# A nanobody against a VOC family protein

The surface covered by the nanobody lay across several strands of the target, a VOC family protein from a Paracoccaceae bacterium. It was rich in aromatic and other hydrophobic side chains, and was bordered by a short helix and by loops. All structures and binding effects described here were computed, and none was measured.

Target sequence: MTENFKPQPGQICWNELNASDLEAAKKFYSEVMGWTSQDMPDYQYTLFLNDGVPVAGYMDIAFIADGDQIPPNWFVYLTVANMDEALAKVNSNGGAVMKEPFHVDNMGTIAIVVDAAKAVVGLVEPD

Starting nanobody: QVQLQESGGGLVQPGGSLRLSCAASGTKYGLSFMGWYRQAPGKERELVASILMFRGNIYAESVEGRFTISRDNVKNTLYLQMNSLKPEDTAMYYCRDLVSESWGQGTQVTVSS

Here is the predicted structure of the unmutated complex.
């Protein structure tokens, strides 16, 4: 049976570091975590790998809207079973939708929300 | 350990279509980080299309709107649908696992003018 990475609703499915100094990040996580990296320049993106397995992405914070106003951060994507239902719960539980749902090929439907504790987080309904 | 086997190449007239397949095994994240590359005689290998699970699909400008990359995770097979083929698309086409940087053997596509 071919192994597939398919996170279940309620799990984190991906992590991204948003920052402005890729080489410093590579050196830091290489020393601290033993990670290696693999640049994907056509995507303006870098993968971090642990023992050859992708564990996180890196994106230049300049590519995020208002990125000059956001400190460097780790950003997570949480898996939901149904986007419409999740967003209704976000709204009724003290959160807010920051970016309305959009589709990313080979990943699913994504929305960006602010939770009740004021943290920004991604929600993903896998395809 | 990663094994990639392309198929579906051949001879086609300009304006025709072909669908390339790449049967994969041993990839660490299934087909989440895959690409199609091509190499014409006397040229360097170039990216044609790729999939990055969290970033979507990318196409070379020269094939945008004509080629479509897709995957079947049950069959563990990557596809390249090539429409409106031009003589300039003549090349050896390679499947690549972007994580392991492994290559298939290639499948020849020839578009006769």
């Amino acid at each position: 049976m071919t192994e597939n990475f398919k996170p279940q609703p309620g799990q984190i499915c991906w992590n991204e570091l948003n920052a402005s100094d890729l080489e410093a990040a590579k050196k830091f996580y290489s020393e601290v975590m033993g990670w290696t990296s693999q640049d994907m320049p056509d995507y303006q993106y870098t993968l971090f790998l642990n023992d050859g397995v992708p564990v996180a992405g890196y994106m230049d914070i300049a590519f995020i809207a208002d990125g000059d106003q956001i400190p460097p951060n780790w950003f997570v994507y949480l898996t939901v079973a149904n986007m419409d239902e999740a967003l209704a719960k976000v709204n009724s539980n003290g959160g807010a939708v920051m970016k309305e749902p959009f589709h990313v090929d080979n990943m699913g439907t994504i929305a960006i929300v602010v939770d009740a504790a004021k943290a920004v987080v991604g929600l993903v309904e896998p395809d | 350990q990663v094994q990639l086997q392309e198929s579906g190449g051949g001879l086609v007239q300009p304006g025709g279509s072909l669908r390339l397949s790449c049967a994969a095994s041993g990839t660490k994240y299934g087909l989440s980080f895959m690409g199609w590359y091509r190499q014409a005689p006397g040229k360097e290998r170039e990216l044609v299309a790729s999939i990055l699970m969290f970033r979507g699909n990318i196409y070379a400008e020269s094939v945008e709107g004509r080629f479509t990359i897709s995957r079947d995770n049950v069959k563990n097979t990557l596809y390249l649908q090539m429409n409106s083929l031009k003589p300039e698309d003549t090349a050896m086409y390679y499947c690549r696992d972007l994580v392991s940087e492994s290559w298939g053997q290639g499948t020849q596509v020839t578009v006769s003018s």

Residues are numbered sequentially along each chain, without an antibody numbering scheme. Each candidate carried one replacement and was compared with the template, meaning the best design up to that point.

## CDR2 and CDR3 on the strands and helix

For F54W, the predicted effect on binding was unfavorable. The binder's Phe54, in CDR2, had rested against target Trp14 and Met107, whereas the tryptophan candidate could not be placed reliably. Tryptophan is also aromatic, but its larger double ring may have fitted this hydrophobic site poorly.

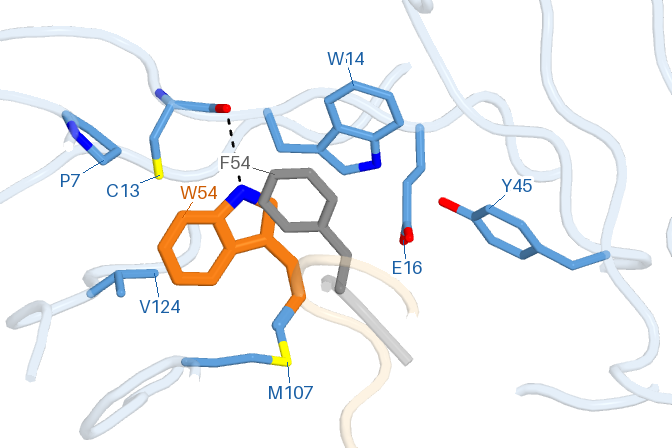
F54W near target Trp14 and Met107, with the old side chain gray, the new one orange and target residues blue. The close-ups each come from a single predicted structure, whose polar contacts are dashed; only those that persist from model to model count as bonds in the text.

With L52R in place, the target was predicted to be engaged less well than by the template. Leu52 of CDR2 had packed against target Met40, Tyr43 and Tyr45, and its backbone had hydrogen-bonded to Tyr43. Arginine left the binding mode uncertain, plausibly because it brought a charge into a largely nonpolar cluster.

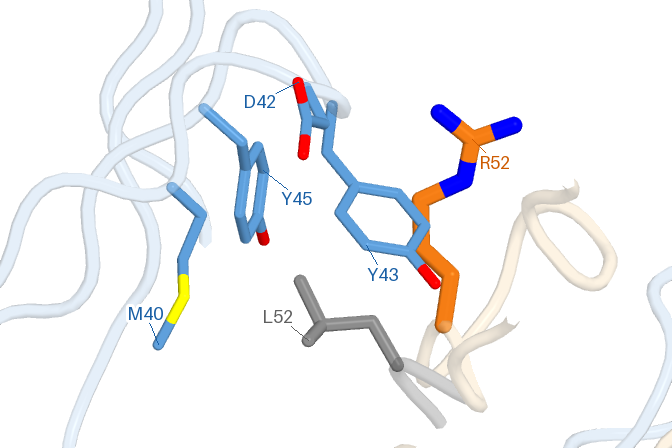
L52R laid onto the template's pose, beside target Met40, Tyr43 and Tyr45.

Next came V99R, with a predicted loss of affinity. The binder's Val99, in CDR3, had lain against target Pro54, and no dependable complex emerged with arginine. A compact hydrophobic side chain probably suited the proline ring better than a long, charged one.

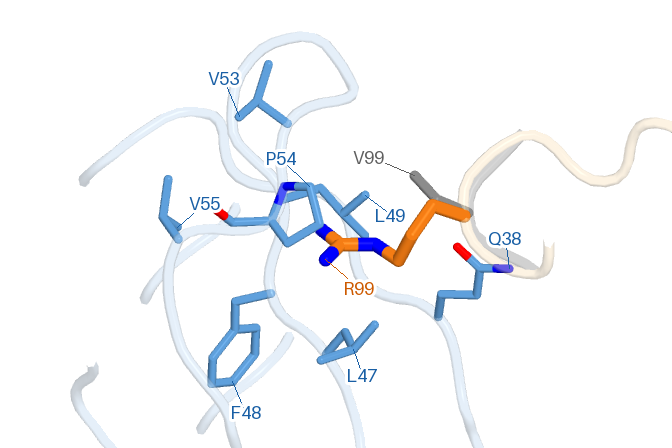
V99R laid onto the template's pose, near target Leu47, Val53 and Pro54.

The computed effect of L52E on binding was strongly unfavorable. Glutamate replaced the leucine that had sat against target Met40, Tyr43 and Tyr45, and the pose again became unreliable. Both charges had now fared poorly here, suggesting that the cluster needed a hydrophobic partner.

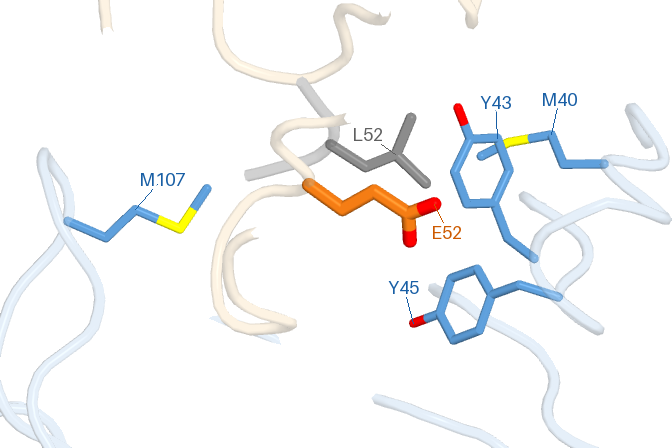
L52E beside target Met40, Tyr43 and Tyr45.

With S50H, modelled engagement of the target fell below the template's. Ser50 of CDR2 had touched Tyr43 in the target's helix and hydrogen-bonded to it through both backbone and side chain. Histidine gave no clear pose. Its ring can form hydrogen bonds too, but may have been too bulky for so close an approach.

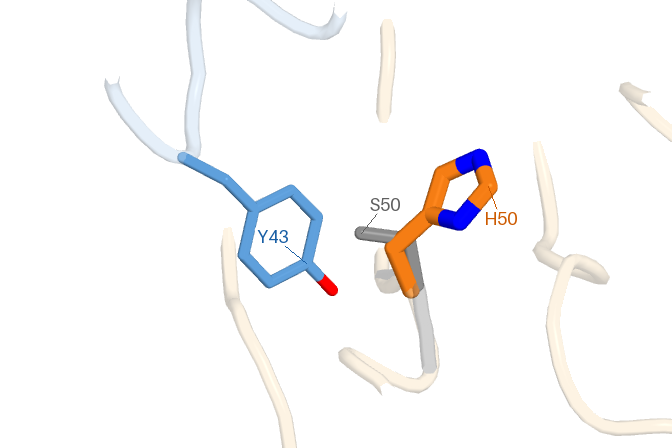
S50H laid onto the template's pose, next to target Tyr43.

## The far side of CDR2

For G56H, the prediction was essentially no change in affinity. The binder's Gly56 had made a backbone hydrogen bond to target Tyr43, while His56 leaned on target Val104 instead. The backbones of binder Leu52 and Arg55 gained hydrogen bonds to target Asn106, and framework Arg71 stopped packing against it. These exchanges apparently balanced, and the template kept its glycine.

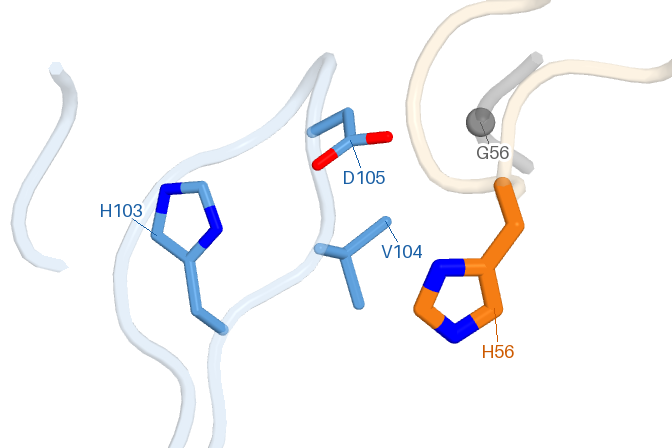
G56H beside target His103, Val104 and Asp105.

I58T had an unfavorable predicted effect on binding. Ile58 of CDR2 had covered target Asp42 and Tyr43, and the threonine candidate found no well-defined position. Threonine keeps the branched shape but is smaller and more polar, so it probably offered too little nonpolar surface to the helix.

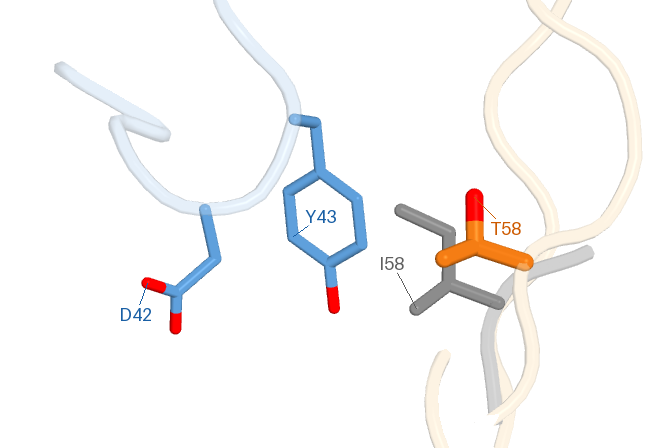
I58T next to target Asp42 and Tyr43.

With R55L in place, the nanobody was expected to engage the target less well. Arg55 of CDR2 had lain against target Tyr43 and Tyr45, and leucine yielded no trustworthy pose. Arginine can reach across aromatic rings and present a flat, charged group to them, which a shorter hydrophobic side chain may have been unable to match.

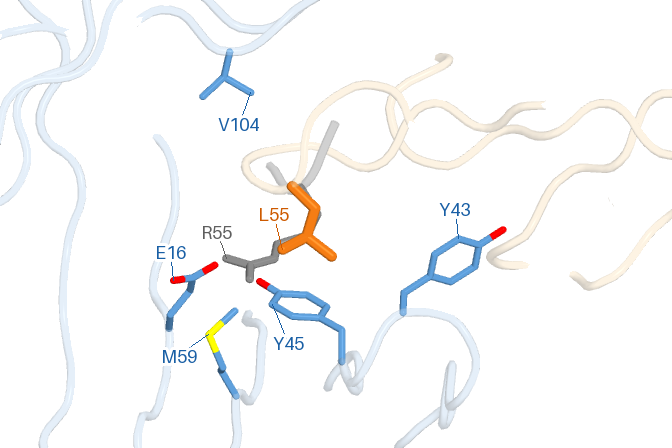
R55L near target Tyr43 and Tyr45.

N57M followed, and its predicted outcome was a loss of affinity. Asn57 of CDR2 had touched target Asp105 and hydrogen-bonded to Asn106. With methionine, the complex was not modelled with confidence. A longer, nonpolar side chain likely made a poor partner for this polar loop.

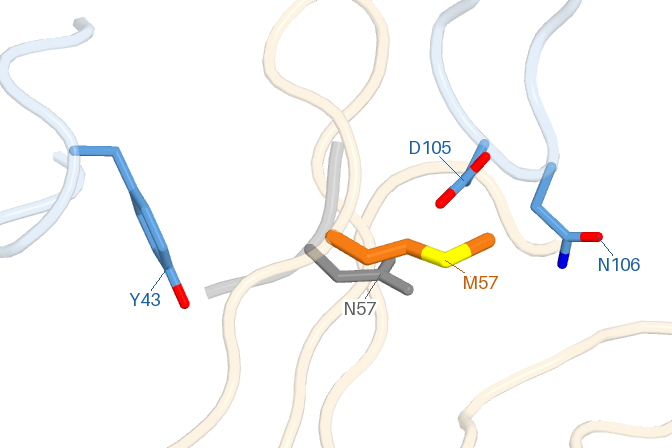
N57M near target Asp105 and Asn106.

## The N-terminal loop and Tyr43 of the target

For G30A, the computed effect on binding was unfavorable. Gly30 of CDR1 had only grazed target Glu3, yet alanine left the pose in doubt. So faint a contact did not explain the result, although the loop may have relied on glycine's backbone freedom.

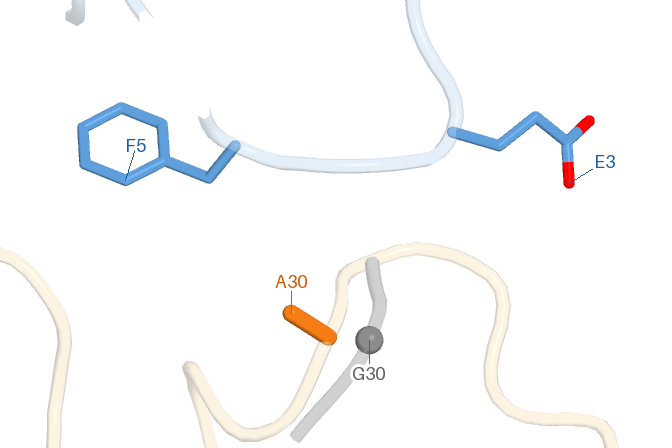
G30A near target Glu3 and Phe5.

With S50N, the target was predicted to be held less well than by the template. The close contact and hydrogen bonds between binder Ser50 and target Tyr43 gave way to an uncertain binding mode. Asparagine and histidine are both polar and both larger than serine, so size seemed the likelier problem.

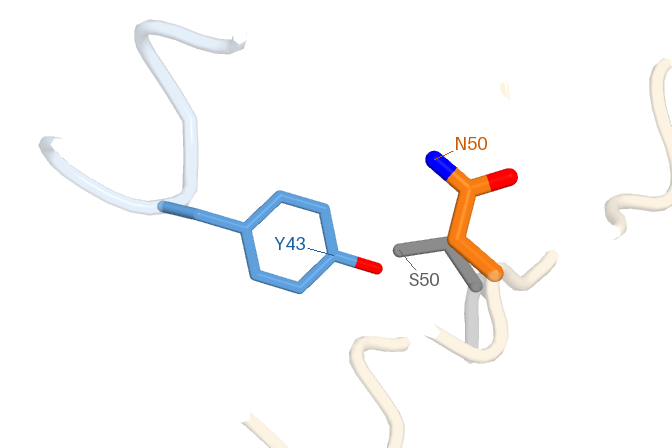
S50N next to target Tyr43.

For S32Y, the prediction was a large gain of affinity. Ser32 of CDR1 had made no lasting contact with the target, whereas Tyr32 packed against Phe5 in its N-terminal loop. Binder Tyr29 gave up its own contact with Phe5, and Arg71 no longer packed against target Asn106. A ring at this previously idle position apparently gave Phe5 a better partner, outweighing those losses. This candidate became the template.

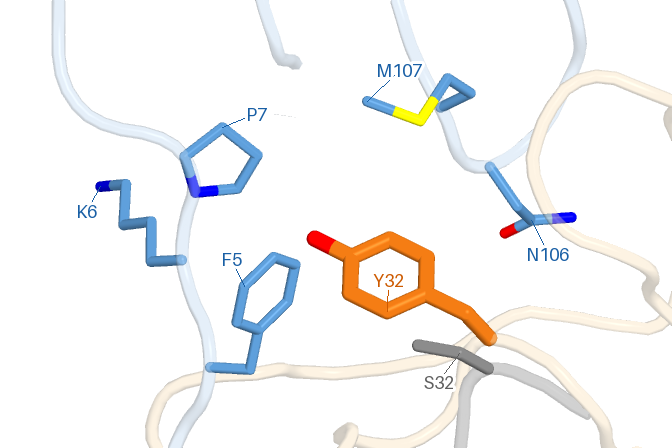
S32Y beside target Phe5, Lys6 and Pro7.

## The core of CDR2

L52F had a neutral predicted effect on binding. The binder's Phe52 kept leucine's contacts with target Met40, Tyr43 and Tyr45 and also reached Leu47. However, binder Phe54 lost touch with target Cys13, and Gly56 lost its backbone hydrogen bond to Tyr43. The cluster seemed to accept either hydrophobic residue, with no net benefit from the larger one, and Leu52 stayed.

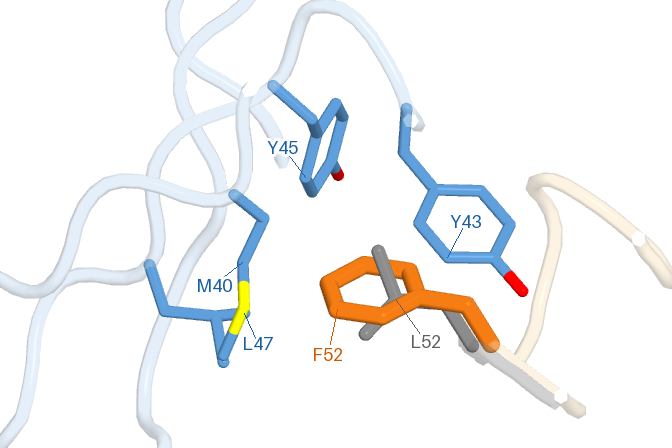
L52F among target Met40, Tyr43, Tyr45 and Leu47.

With I51M in place, the target was predicted to be engaged better than by the template. Ile51 of CDR2 had packed against target Asn106. Met51 did the same and also made a backbone hydrogen bond to target Tyr43, while the one from binder Gly56 disappeared. The unbranched side chain may have let CDR2 settle more comfortably, though this trade of bonds did not clearly explain the gain. The template now carried S32Y+I51M.

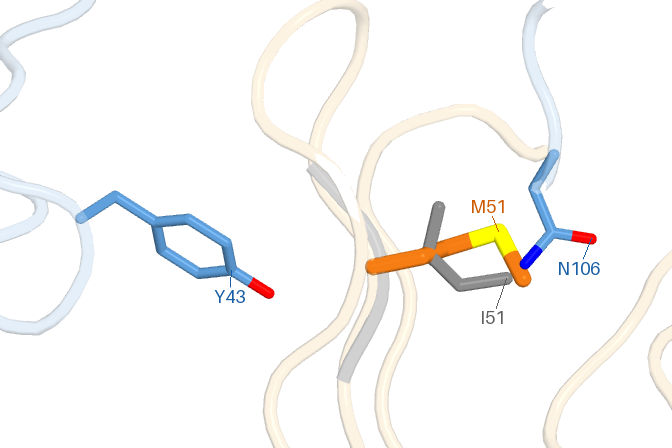
I51M near target Tyr43 and Asn106.

Next was F54Y, with a large predicted loss of affinity. In the current template, binder Phe54 occupied a pocket lined by target Cys13, Trp14, Tyr77, Met107, Ile110 and Val124. Tyrosine gave no reliable pose. It adds only a hydroxyl, but that group may have lacked room or a hydrogen-bonding partner in these mostly nonpolar surroundings.

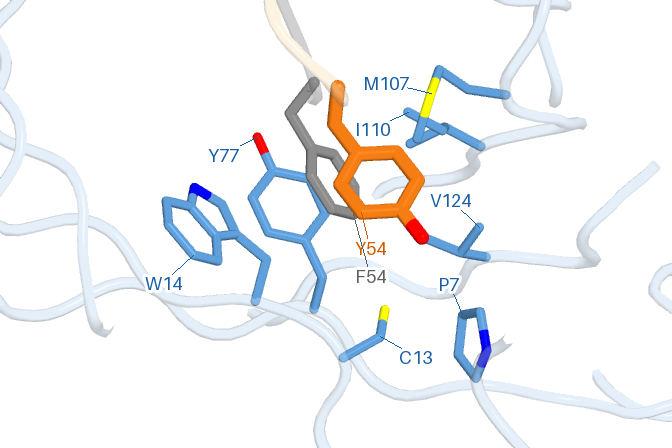
F54Y among target Cys13, Trp14, Tyr77, Met107, Ile110 and Val124.

For F54L, the modelled effect on binding was strongly unfavorable. Leu54 still touched target Trp14, Tyr77, Met107 and Ile110, but no longer reached Cys13 or Val124. Binder Tyr29 shifted from target Val53 to Phe5 and Trp14 and hydrogen-bonded to the Cys13 backbone. Binder Tyr32 lost a hydrogen bond that it made to the Phe5 backbone in the template, and Met53 left target Met107. Taken with tryptophan and tyrosine, this suggested a pocket closely matched to phenylalanine's size and shape.

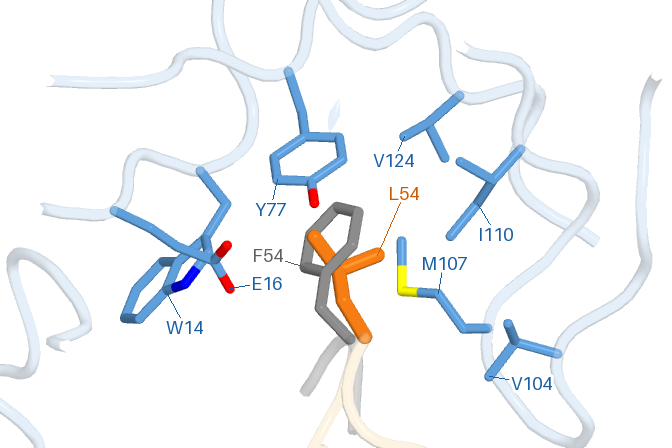
F54L near target Trp14, Tyr77, Met107 and Ile110.

## The loops bordering the site

With Y32S, which restored the starting residue, predicted engagement was far worse than the template's. Binder Tyr32 had packed against target Phe5 and hydrogen-bonded to its backbone, and serine kept neither interaction. Binder Phe33 gained contact with target Trp14, while Tyr29 lost Val53. The reversal supported the inference that tyrosine anchored this edge of the interface, even with Met51 present.

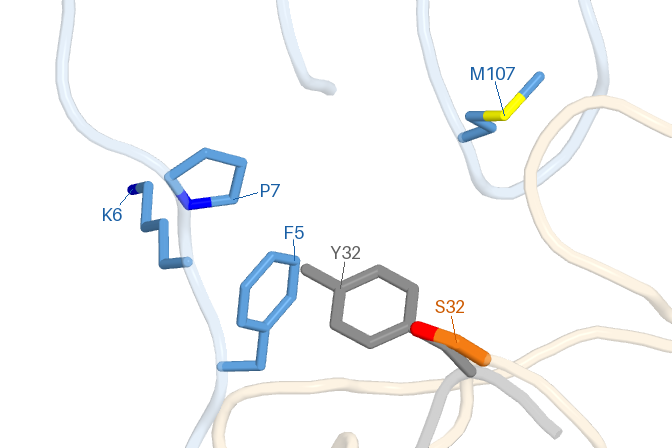
Y32S near target Phe5, Lys6 and Pro7.

For N57S, the predicted outcome was a gain of affinity. In this template, binder Asn57 hydrogen-bonded only to target Asn106. Ser57 kept that bond, added one to Asp105 and packed against it, although binder Met53 lost contact with target Met107. In contrast to methionine, a short side chain with a hydroxyl seemed able to sit close to the loop and satisfy its polar groups. The replacement was carried forward.

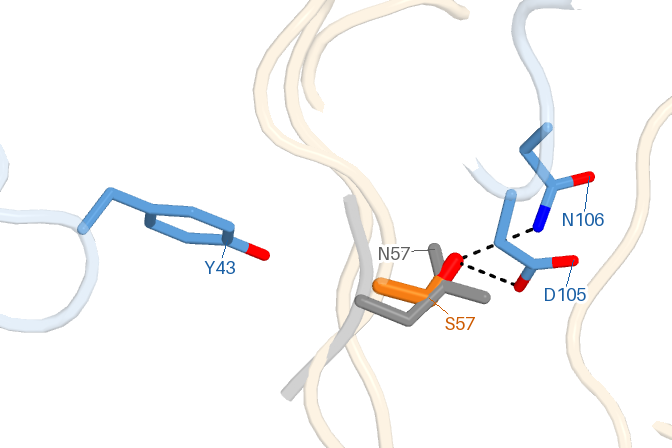
N57S near target Asp105 and Asn106.

## The whole interface

The best design overall carried S32Y+I51M+N57S. It was predicted to bind far better than the starting nanobody, and its interface was modelled with confidence.

Final nanobody: QVQLQESGGGLVQPGGSLRLSCAASGTKYGLYFMGWYRQAPGKERELVASMLMFRGSIYAESVEGRFTISRDNVKNTLYLQMNSLKPEDTAMYYCRDLVSESWGQGTQVTVSS

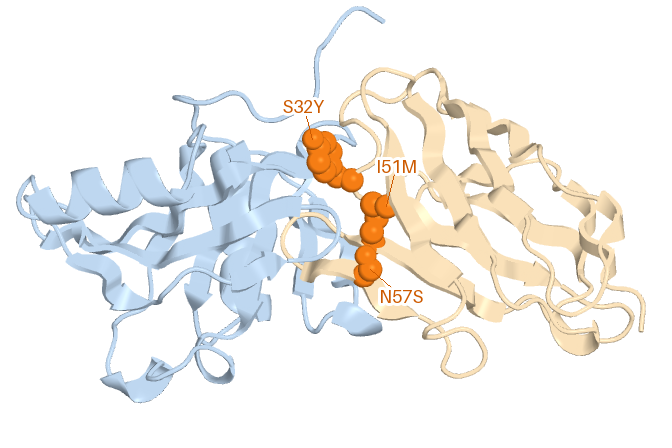
The final complex, with the target pale blue, the binder pale orange and the side chains that differ from the start as orange spheres.

The predictions favored a hydrophobic CDR2 core. Binder position 54 did best with phenylalanine in the pocket around target Trp14 and Met107, where larger, smaller and hydroxyl-bearing alternatives all fell short. Position 52 accepted leucine or phenylalanine against target Met40, Tyr43 and Tyr45. Around target Tyr43, the preferred binder residues were a small serine at 50, arginine at 55 and a nonpolar isoleucine at 58.

At the edges, the largest predicted gain came from tyrosine at binder position 32, which offered target Phe5 both a ring and a backbone hydrogen bond. The target's Asp105 and Asn106 loop was best served by a small polar serine at 57, with methionine at 51 alongside. Valine at 99 suited target Pro54, and position 56 tolerated histidine without benefit.

The predictions argued against charge at binder position 52, arginine at 99, added bulk at 50, a long nonpolar residue at 57, shorter side chains at 55 and 58, and even a methyl group added to Gly30.